# Reading a minibinder's interface with a LysR substrate-binding domain

An arginine on one of the target's helices is the landmark of this site. In the starting design, two binder glutamates form salt bridges with it, while a valine and a tryptophan pack against it. The target is a bacterial LysR substrate-binding domain-containing protein, and the binder has 68 residues in four helices.

Target sequence: MDFRTYRELALTAEPGWGIAFLKQHKYEIYHQTLYWLMDTGLHISKDELYVEQLAGCDIIFCRLHPFRLESFLRSQDIPLYKSDSESRWVLPQPILPYHYRRWRASLIMTSRIQIISAPLMVKR

Starting binder: SREEARAVFAEFSPEHLLNAYVFFEGSPEIQRIAFDVMDPETRRRQRAAERRWREREKPIYERRRGGR

The two are predicted to dock like this:
């Protein structure tokens, strides 16, 4: 079972940066960063998307094999700065919170239509 | 905890706090803490942005999606 602190989740909100957290050999990518990847053209299947509750907040993230993120960023000519627990990159343009909120609202509404599938995303 | 969240948010720039507020949508307690550490101008910006979202953008977005 993955445990997250408010610090890690708040770091994802840092302006101008994308961030991916390395957990159990896969990248976990949250909220604004996930939005940017999908909006820029990285395909994320429903089986790779997760919704988890933390302190009443819907935490939306994906889990990706590192090769997929790394290949995508290379195709965008974006350097990836790796460390032991996370990898970061400079976003070509800041993510406007407003555009993220539109994407989040749409994704949550789609998820509500698929409420029956929510247990599939529960981690063990 | 509330204290842990406050300590983290107290270190953030105004722009970082505005982003974090949106990040924690769905947790009014955490959003309140982020709002409470903002200076008065940042609070004003947040209230105006939130009002625009609730009154103009969210309903339009939901109508467009629901009508499709």
């Amino acid at each position: 079972m993955d445990f997250r602190t408010y610090r890690e989740l708040a770091l994802t909100a840092e302006p101008g940066w994308g961030i991916a957290f390395l957990k159990q050999h896969k990248y976990e990518i949250y909220h604004q960063t996930l939005y940017w990847l999908m909006d820029t053209g990285l395909h994320i299947s429903k089986d790779e998307l997760y919704v988890e509750q933390l302190a009443g907040c819907d935490i939306i993230f994906c889990r990706l094999h590192p090769f997929r993120l790394e290949s995508f960023l290379r195709s965008q000519d974006i350097p990836l700065y790796k460390s032991d627990s996370e990898s970061r990159w400079v976003l070509p343009q800041p993510i406007l919170p407003y555009h993220y909120r539109r994407w989040r609202a749409s994704l949550i509404m789609t998820s509500r239509i698929q409420i029956i599938s929510a247990p599939l995303m529960v981690k063990r | 905890s509330r204290e842990e969240a406050r300590a983290v948010f107290a270190e953030f720039s105004p722009e970082h706090l505005l982003n974090a507020y949106v990040f924690f949508e769905g947790s009014p307690e955490i959003q309140r803490i982020a709002f409470d550490v903002m200076d008065p101008e940042t609070r004003r910006r947040q209230r105006a942005a939130e009002r625009r979202w609730r009154e103009r953008e969210k309903p339009i977005y939901e109508r467009r999606r629901g009508g499709r």

Every structure and binding outcome here comes from prediction, and none has been measured. Each variant is compared with the parent, the best design up to that point. Changes are always made in the binder.

## The target's first helix

Phe24Tyr is predicted to bind worse. In the parent, Phe24 packs against target Tyr6, Leu9 and Ala10, but the variant cannot be placed on the target with confidence. The added hydroxyl may be hard to accommodate on this largely nonpolar patch.

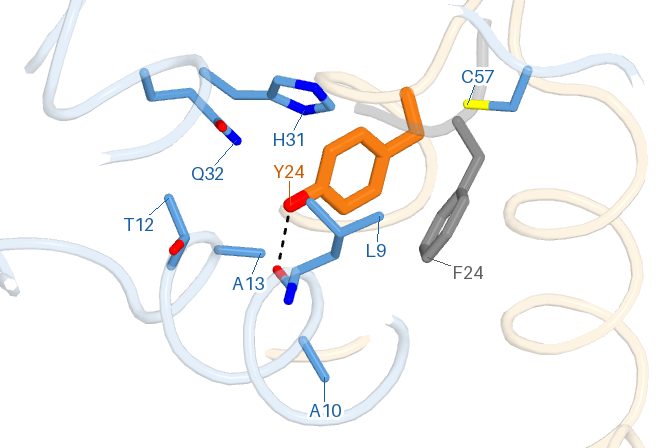
Phe24Tyr near target Leu9, Ala10 and Cys57, with the old side chain gray, the new one orange and target residues blue. The close-ups each come from a single predicted structure, whose polar contacts are dashed; a bond that most other predictions lack is treated as absent in the text.

Phe9Trp is also expected to hurt. Binder Phe9 only grazes target Ala10, yet tryptophan leaves no reliable model of the complex. So slight a contact does not explain the result.

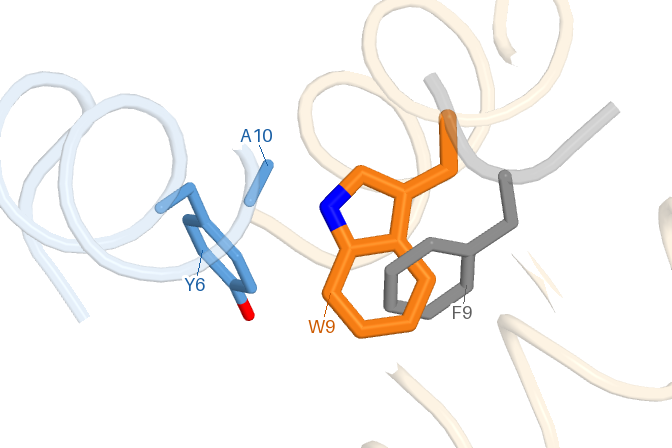
Phe9Trp with target Tyr6 and Ala10.

With Glu15Asp, Phe24Trp and Gly26Leu together, predicted binding is reduced, and the binding mode becomes uncertain. Binder Glu15 and Gly26 had only brushed the target, so crowding by the larger ring at position 24 is a plausible cause, though not an isolated one.

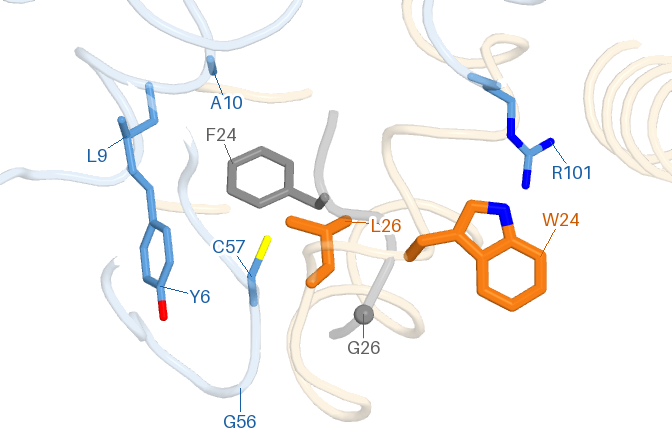
Phe24Trp and Gly26Leu overlaid on the parent's pose, near target Tyr6, Leu9, Gly56 and Cys57.

Combining Phe12Tyr, Phe24Gln and Arg65Lys is predicted to be deleterious. The parent's Phe12 rests on target Ala10, and its Arg65 skims target Ile113. No dependable pose emerges, perhaps because two nonpolar contacts become more polar at once.

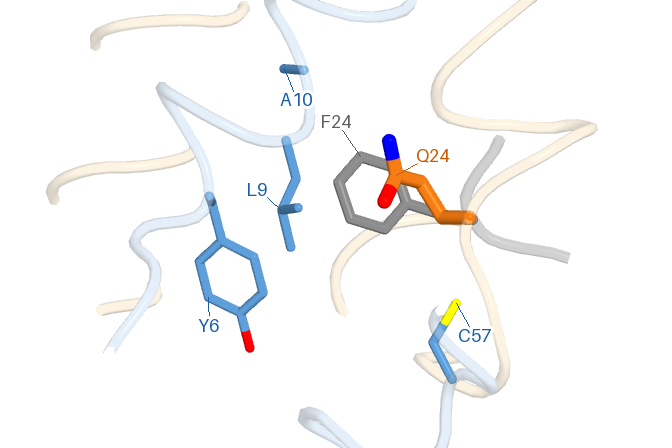
Phe24Gln overlaid on the parent's pose, with target Tyr6, Leu9 and Ala10.

## The arginine-rich helix and the loop around Pro15

Glu57Ala gives weaker predicted binding. Binder Glu57 lies against target Tyr98 and forms a salt bridge with Arg102. Alanine has neither the reach nor the charge to do this, which may be why the complex is no longer modelled confidently.

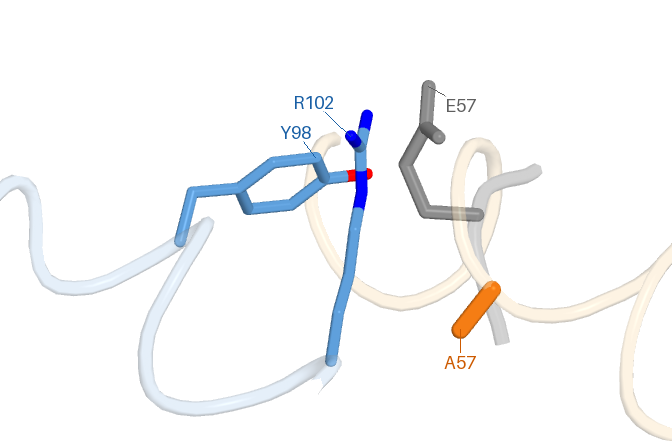
Glu57Ala overlaid on the parent's pose, with target Tyr98 and Arg102.

A variant carrying His16Tyr, Phe24Val, Glu50Phe and Tyr61Ser is predicted to bind worse. In the parent, His16 hydrogen-bonds to the backbone of target Ala10 and packs along Ala13, Glu14 and Pro15. Binder Glu50 pairs with target Arg101, and binder Tyr61 covers target Ala105 and Ser106. With four contact residues replaced and no trustworthy pose, the blame cannot be divided.

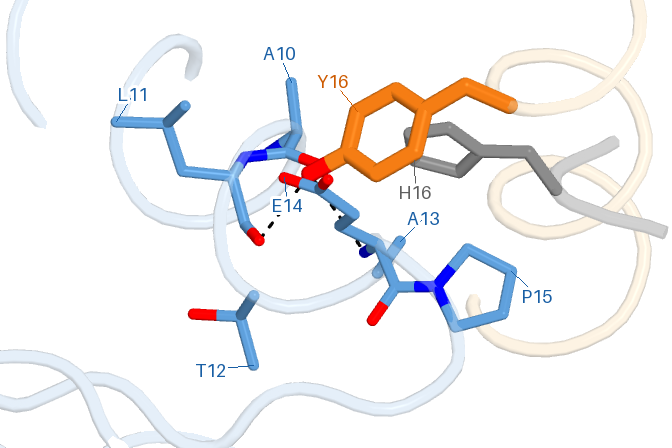
His16Tyr beside target Ala10, Ala13, Glu14 and Pro15.

Predicted binding is reduced by Asn19Asp, Glu25Asp, Glu50Asn and Arg65Phe as a set, and the placement is again unresolved. Binder Asn19 had hydrogen-bonded to the backbone of target Ala13, while binder Glu25 bridged target Arg101 and Arg104. Shortening one of Arg101's acidic partners and neutralizing the other could matter, as could the new charge at position 19.

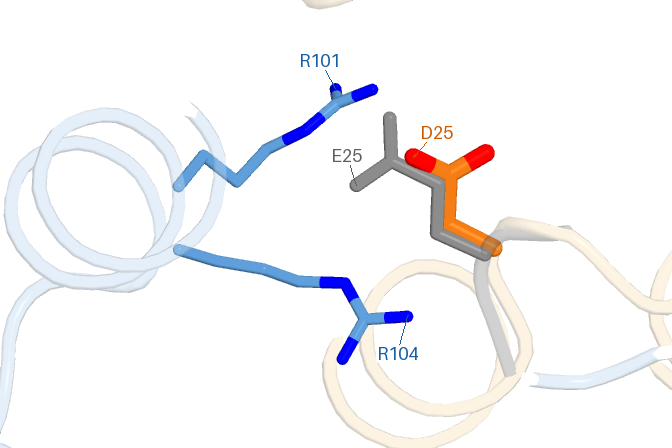
Glu25Asp overlaid on the parent's pose, with target Arg101 and Arg104.

## The nonpolar patch and its rim

Ala5Leu, Ala20Ile and Arg47Glu together are predicted to bind better. Binder Leu5 keeps alanine's contact with target Tyr6 and also reaches Phe3. Binder Ile20 packs on target Ala10 and Ala13, where alanine scarcely met Ala13. Position 47 has no steady contact either way.

Nearby, binder Phe23 gives up target Leu9 and Thr12 and takes over the Tyr100 contact from binder Val22. Fuller nonpolar packing is a reasonable explanation for the gain, although no single change can claim it. This variant becomes the parent.

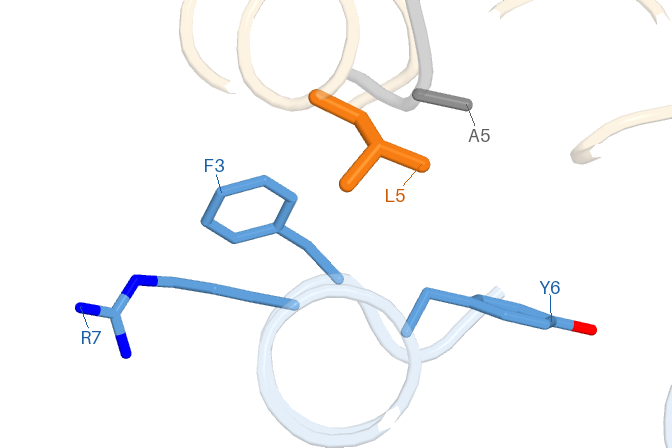
Ala5Leu with target Phe3, Tyr6 and Arg7.

Phe23Tyr is predicted to be neutral. The ring still packs on target Ala13, Gln32 and Tyr100, and it gains packing on His31 and a hydrogen bond to Gln32. It loses the Pro97 contact and a backbone hydrogen bond to His31. The gains and losses may roughly cancel, and the parent keeps phenylalanine.

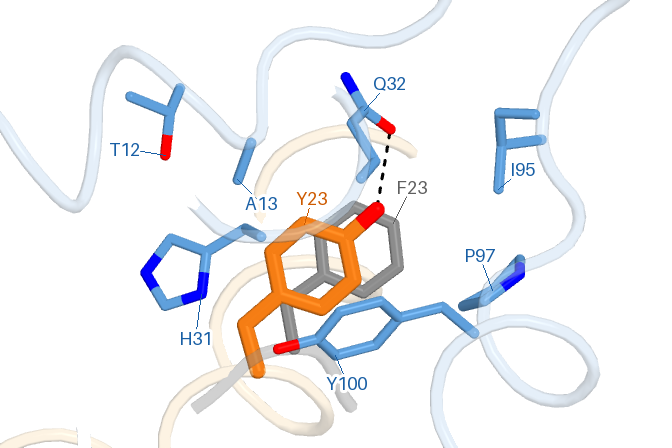
Phe23Tyr among target Ala13, His31, Gln32, Pro97 and Tyr100.

For Leu5Ala, Ser27Asn, Glu29Asp and Ile30Met together, predicted binding is weaker. Binder Ala5 loses target Tyr6 and hardly reaches Phe3, while binder Asn27 only brushes target Cys57, against which serine had packed. Binder Met30 keeps isoleucine's contact with target Tyr6, and position 29 has no steady partner. Binder Phe24 also loses target Ala10, so thinner packing is the likely cost. The parent stands.

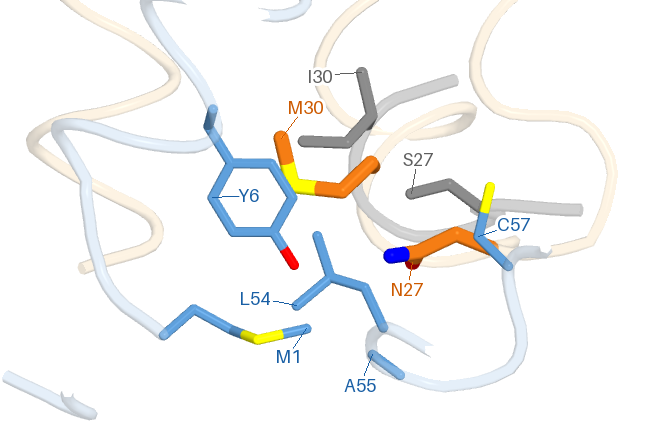
Ser27Asn and Ile30Met near target Met1, Tyr6, Ala55 and Cys57.

Val8Ala, Pro28Ala, Ala34Ile and Gly67Leu are expected, as a group, to help. None of the new side chains holds a steady target contact, and of the old ones only Val8 even grazed the target, at Phe3. Elsewhere, binder Val22, Phe23 and Trp53 gain target Tyr100, Thr12 and Ala105, respectively, while contacts with target Phe3 and Ala10 are lost. The effect may be indirect, through the way the binder's helices settle. All four changes are carried forward.

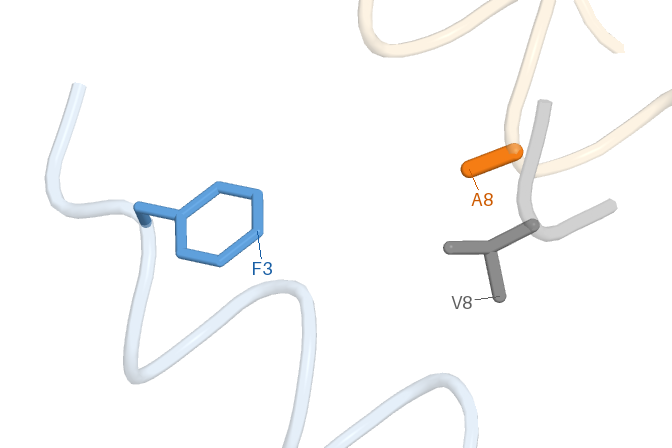
Val8Ala with target Phe3.

Phe24Leu is predicted to bind far worse. In this parent, Phe24 packs against target Tyr6, Leu9 and Cys57, whereas leucine yields no credible pose. Since leucine is also nonpolar, the patch appears to need the size and flat shape of a phenyl ring.

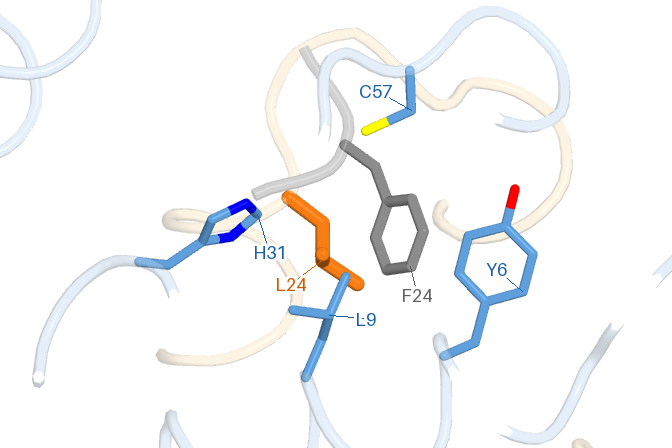
Phe24Leu with target Tyr6, Leu9, His31 and Cys57.

Predicted binding is sharply reduced by Leu5Phe, Glu15Pro, Phe24Tyr and Glu57Leu together, with no convincing complex. In the parent, Leu5 packs on target Tyr6 and Glu15 on target Pro15, while Glu57 currently has no steady contact. Phe24Tyr was already unfavorable alone, but the other changes may add to the cost.

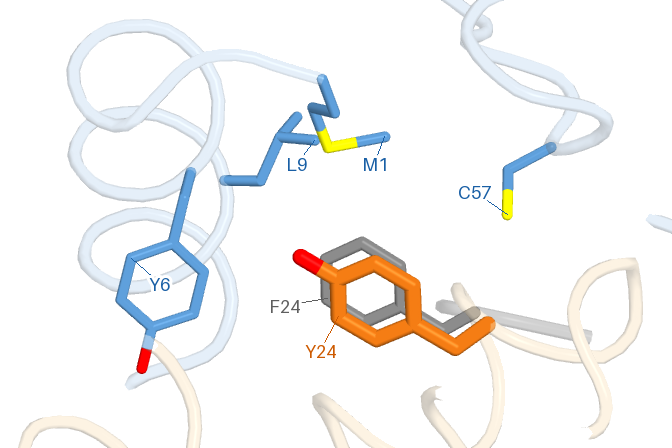
Phe24Tyr with target Met1, Tyr6, Leu9 and Cys57.

## Charges along the arginine-rich helix

Glu62Lys is predicted to be strongly deleterious. Binder Glu62 makes only a glancing contact with target Met109, and lysine makes no steady one. That hardly accounts for the drop, though reversing a charge near an arginine-rich helix could be unfavorable at longer range.

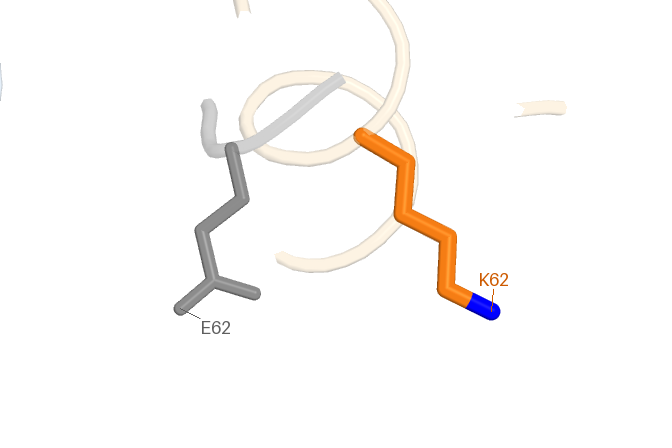
Glu62Lys, with no target residue close enough to be drawn.

With Glu25Gln, predicted binding is much weaker. The parent's Glu25 forms a salt bridge with target Arg101, and the variant has no secure pose. Glutamine is nearly the same size but uncharged, which suggests that the negative charge itself matters.

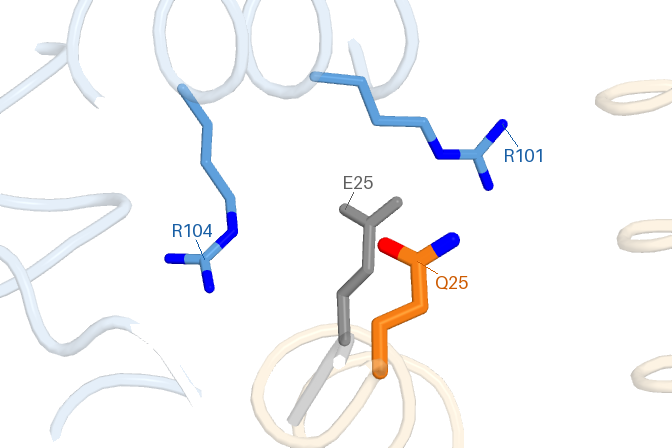
Glu25Gln with target Arg101 and Arg104.

## Around target Ala10 and Ala13

Glu11Gly, Asn19Asp and Ser27Asn together are expected to hurt badly, and the variant cannot be positioned reliably. Binder Glu11 had no steady contact, and binder Ser27 only skimmed target Ala55 and Cys57. Binder Asn19 both packed on and hydrogen-bonded to target Ala13, making it the leading suspect, although glycine could also loosen the binder's first helix.

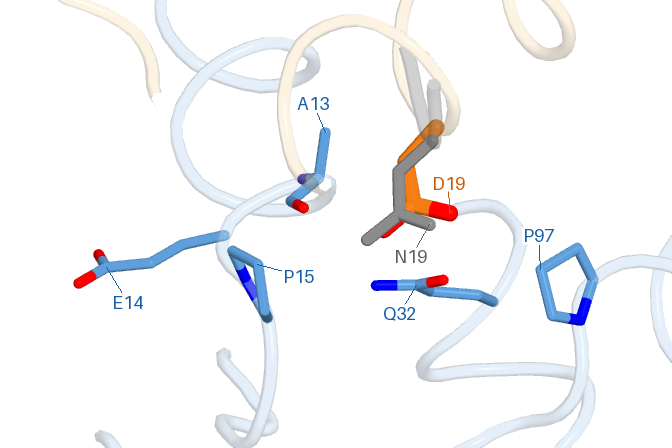
Asn19Asp overlaid on the parent's pose, with target Ala13, Glu14 and Pro15.

Phe12Met is predicted to be beneficial. Methionine packs on target Ala10 just as phenylalanine did, so the contacts do not reveal why. Its flexible side chain may simply fit more comfortably. The variant becomes the parent.

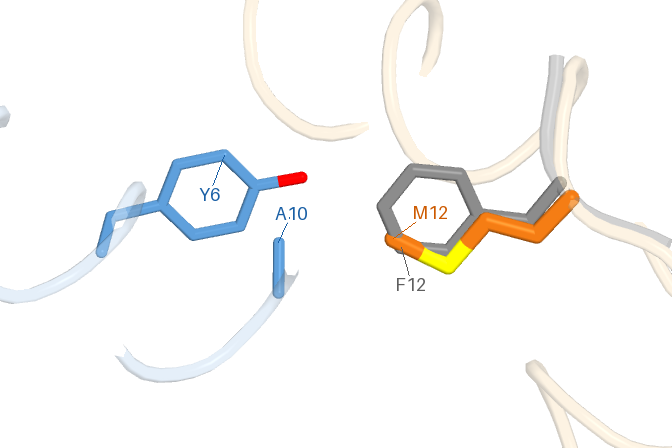
Phe12Met with target Tyr6 and Ala10.

Asn19Asp alone is predicted to bind much worse, leaving no well-defined complex. Asparagine's amide can donate a hydrogen bond to the backbone of target Ala13. Aspartate cannot, and it probably puts an unpaired charge against the target. This fits both earlier variants containing the change.

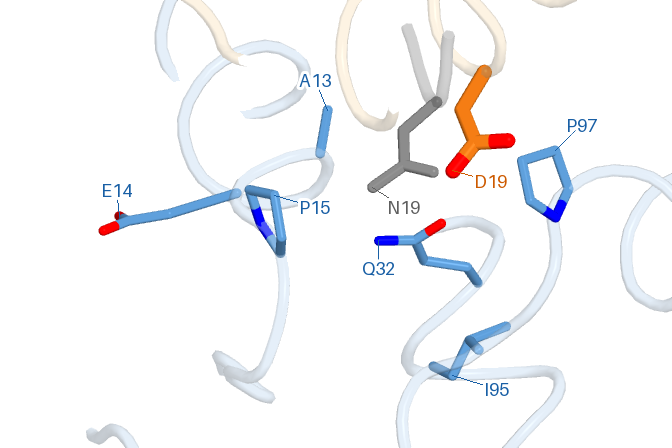
Asn19Asp overlaid on the parent's pose, with target Ala13, Gln32 and Pro97.

## The interface as a whole

The best design is the Phe12Met variant, which also inherits Ala5Leu, Val8Ala, Ala20Ile, Pro28Ala, Ala34Ile, Arg47Glu and Gly67Leu. It is predicted to bind far better than the starting design, and its interface is modelled with confidence.

Final binder: SREELRAAFAEMSPEHLLNIYVFFEGSAEIQRIIFDVMDPETRRRQEAAERRWREREKPIYERRRGLR

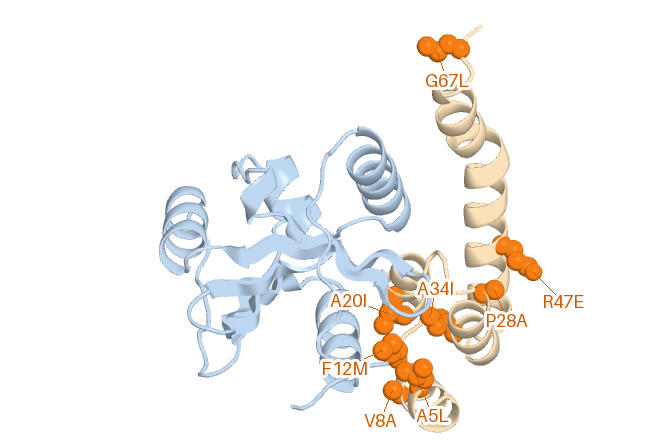
The final complex, with the target pale blue, the binder pale orange and side chains that differ from the start as orange spheres.

The predictions favor nonpolar coverage of the target's first helix, centered on binder Phe24 against target Tyr6, Leu9 and Cys57. Around it, methionine is preferred to phenylalanine at binder position 12, and Leu5 and Ile20 are supported as part of a group. Position 23 accepts phenylalanine or tyrosine.

The models also favor Asn19 as a neutral hydrogen-bond donor to the backbone of target Ala13, and an acidic Glu25 facing target Arg101 and Arg104. Binder Glu57 is worth keeping near target Tyr98 and Arg102. Binder His16, Glu50, Trp53 and Tyr61 carry further contacts, though none was changed on its own.

The predictions argue against replacing Phe24, charging position 19, neutralizing position 25 or trimming position 57 to alanine. They also disfavor tryptophan at position 9 and lysine at position 62, even though the original residues there make little contact with the target.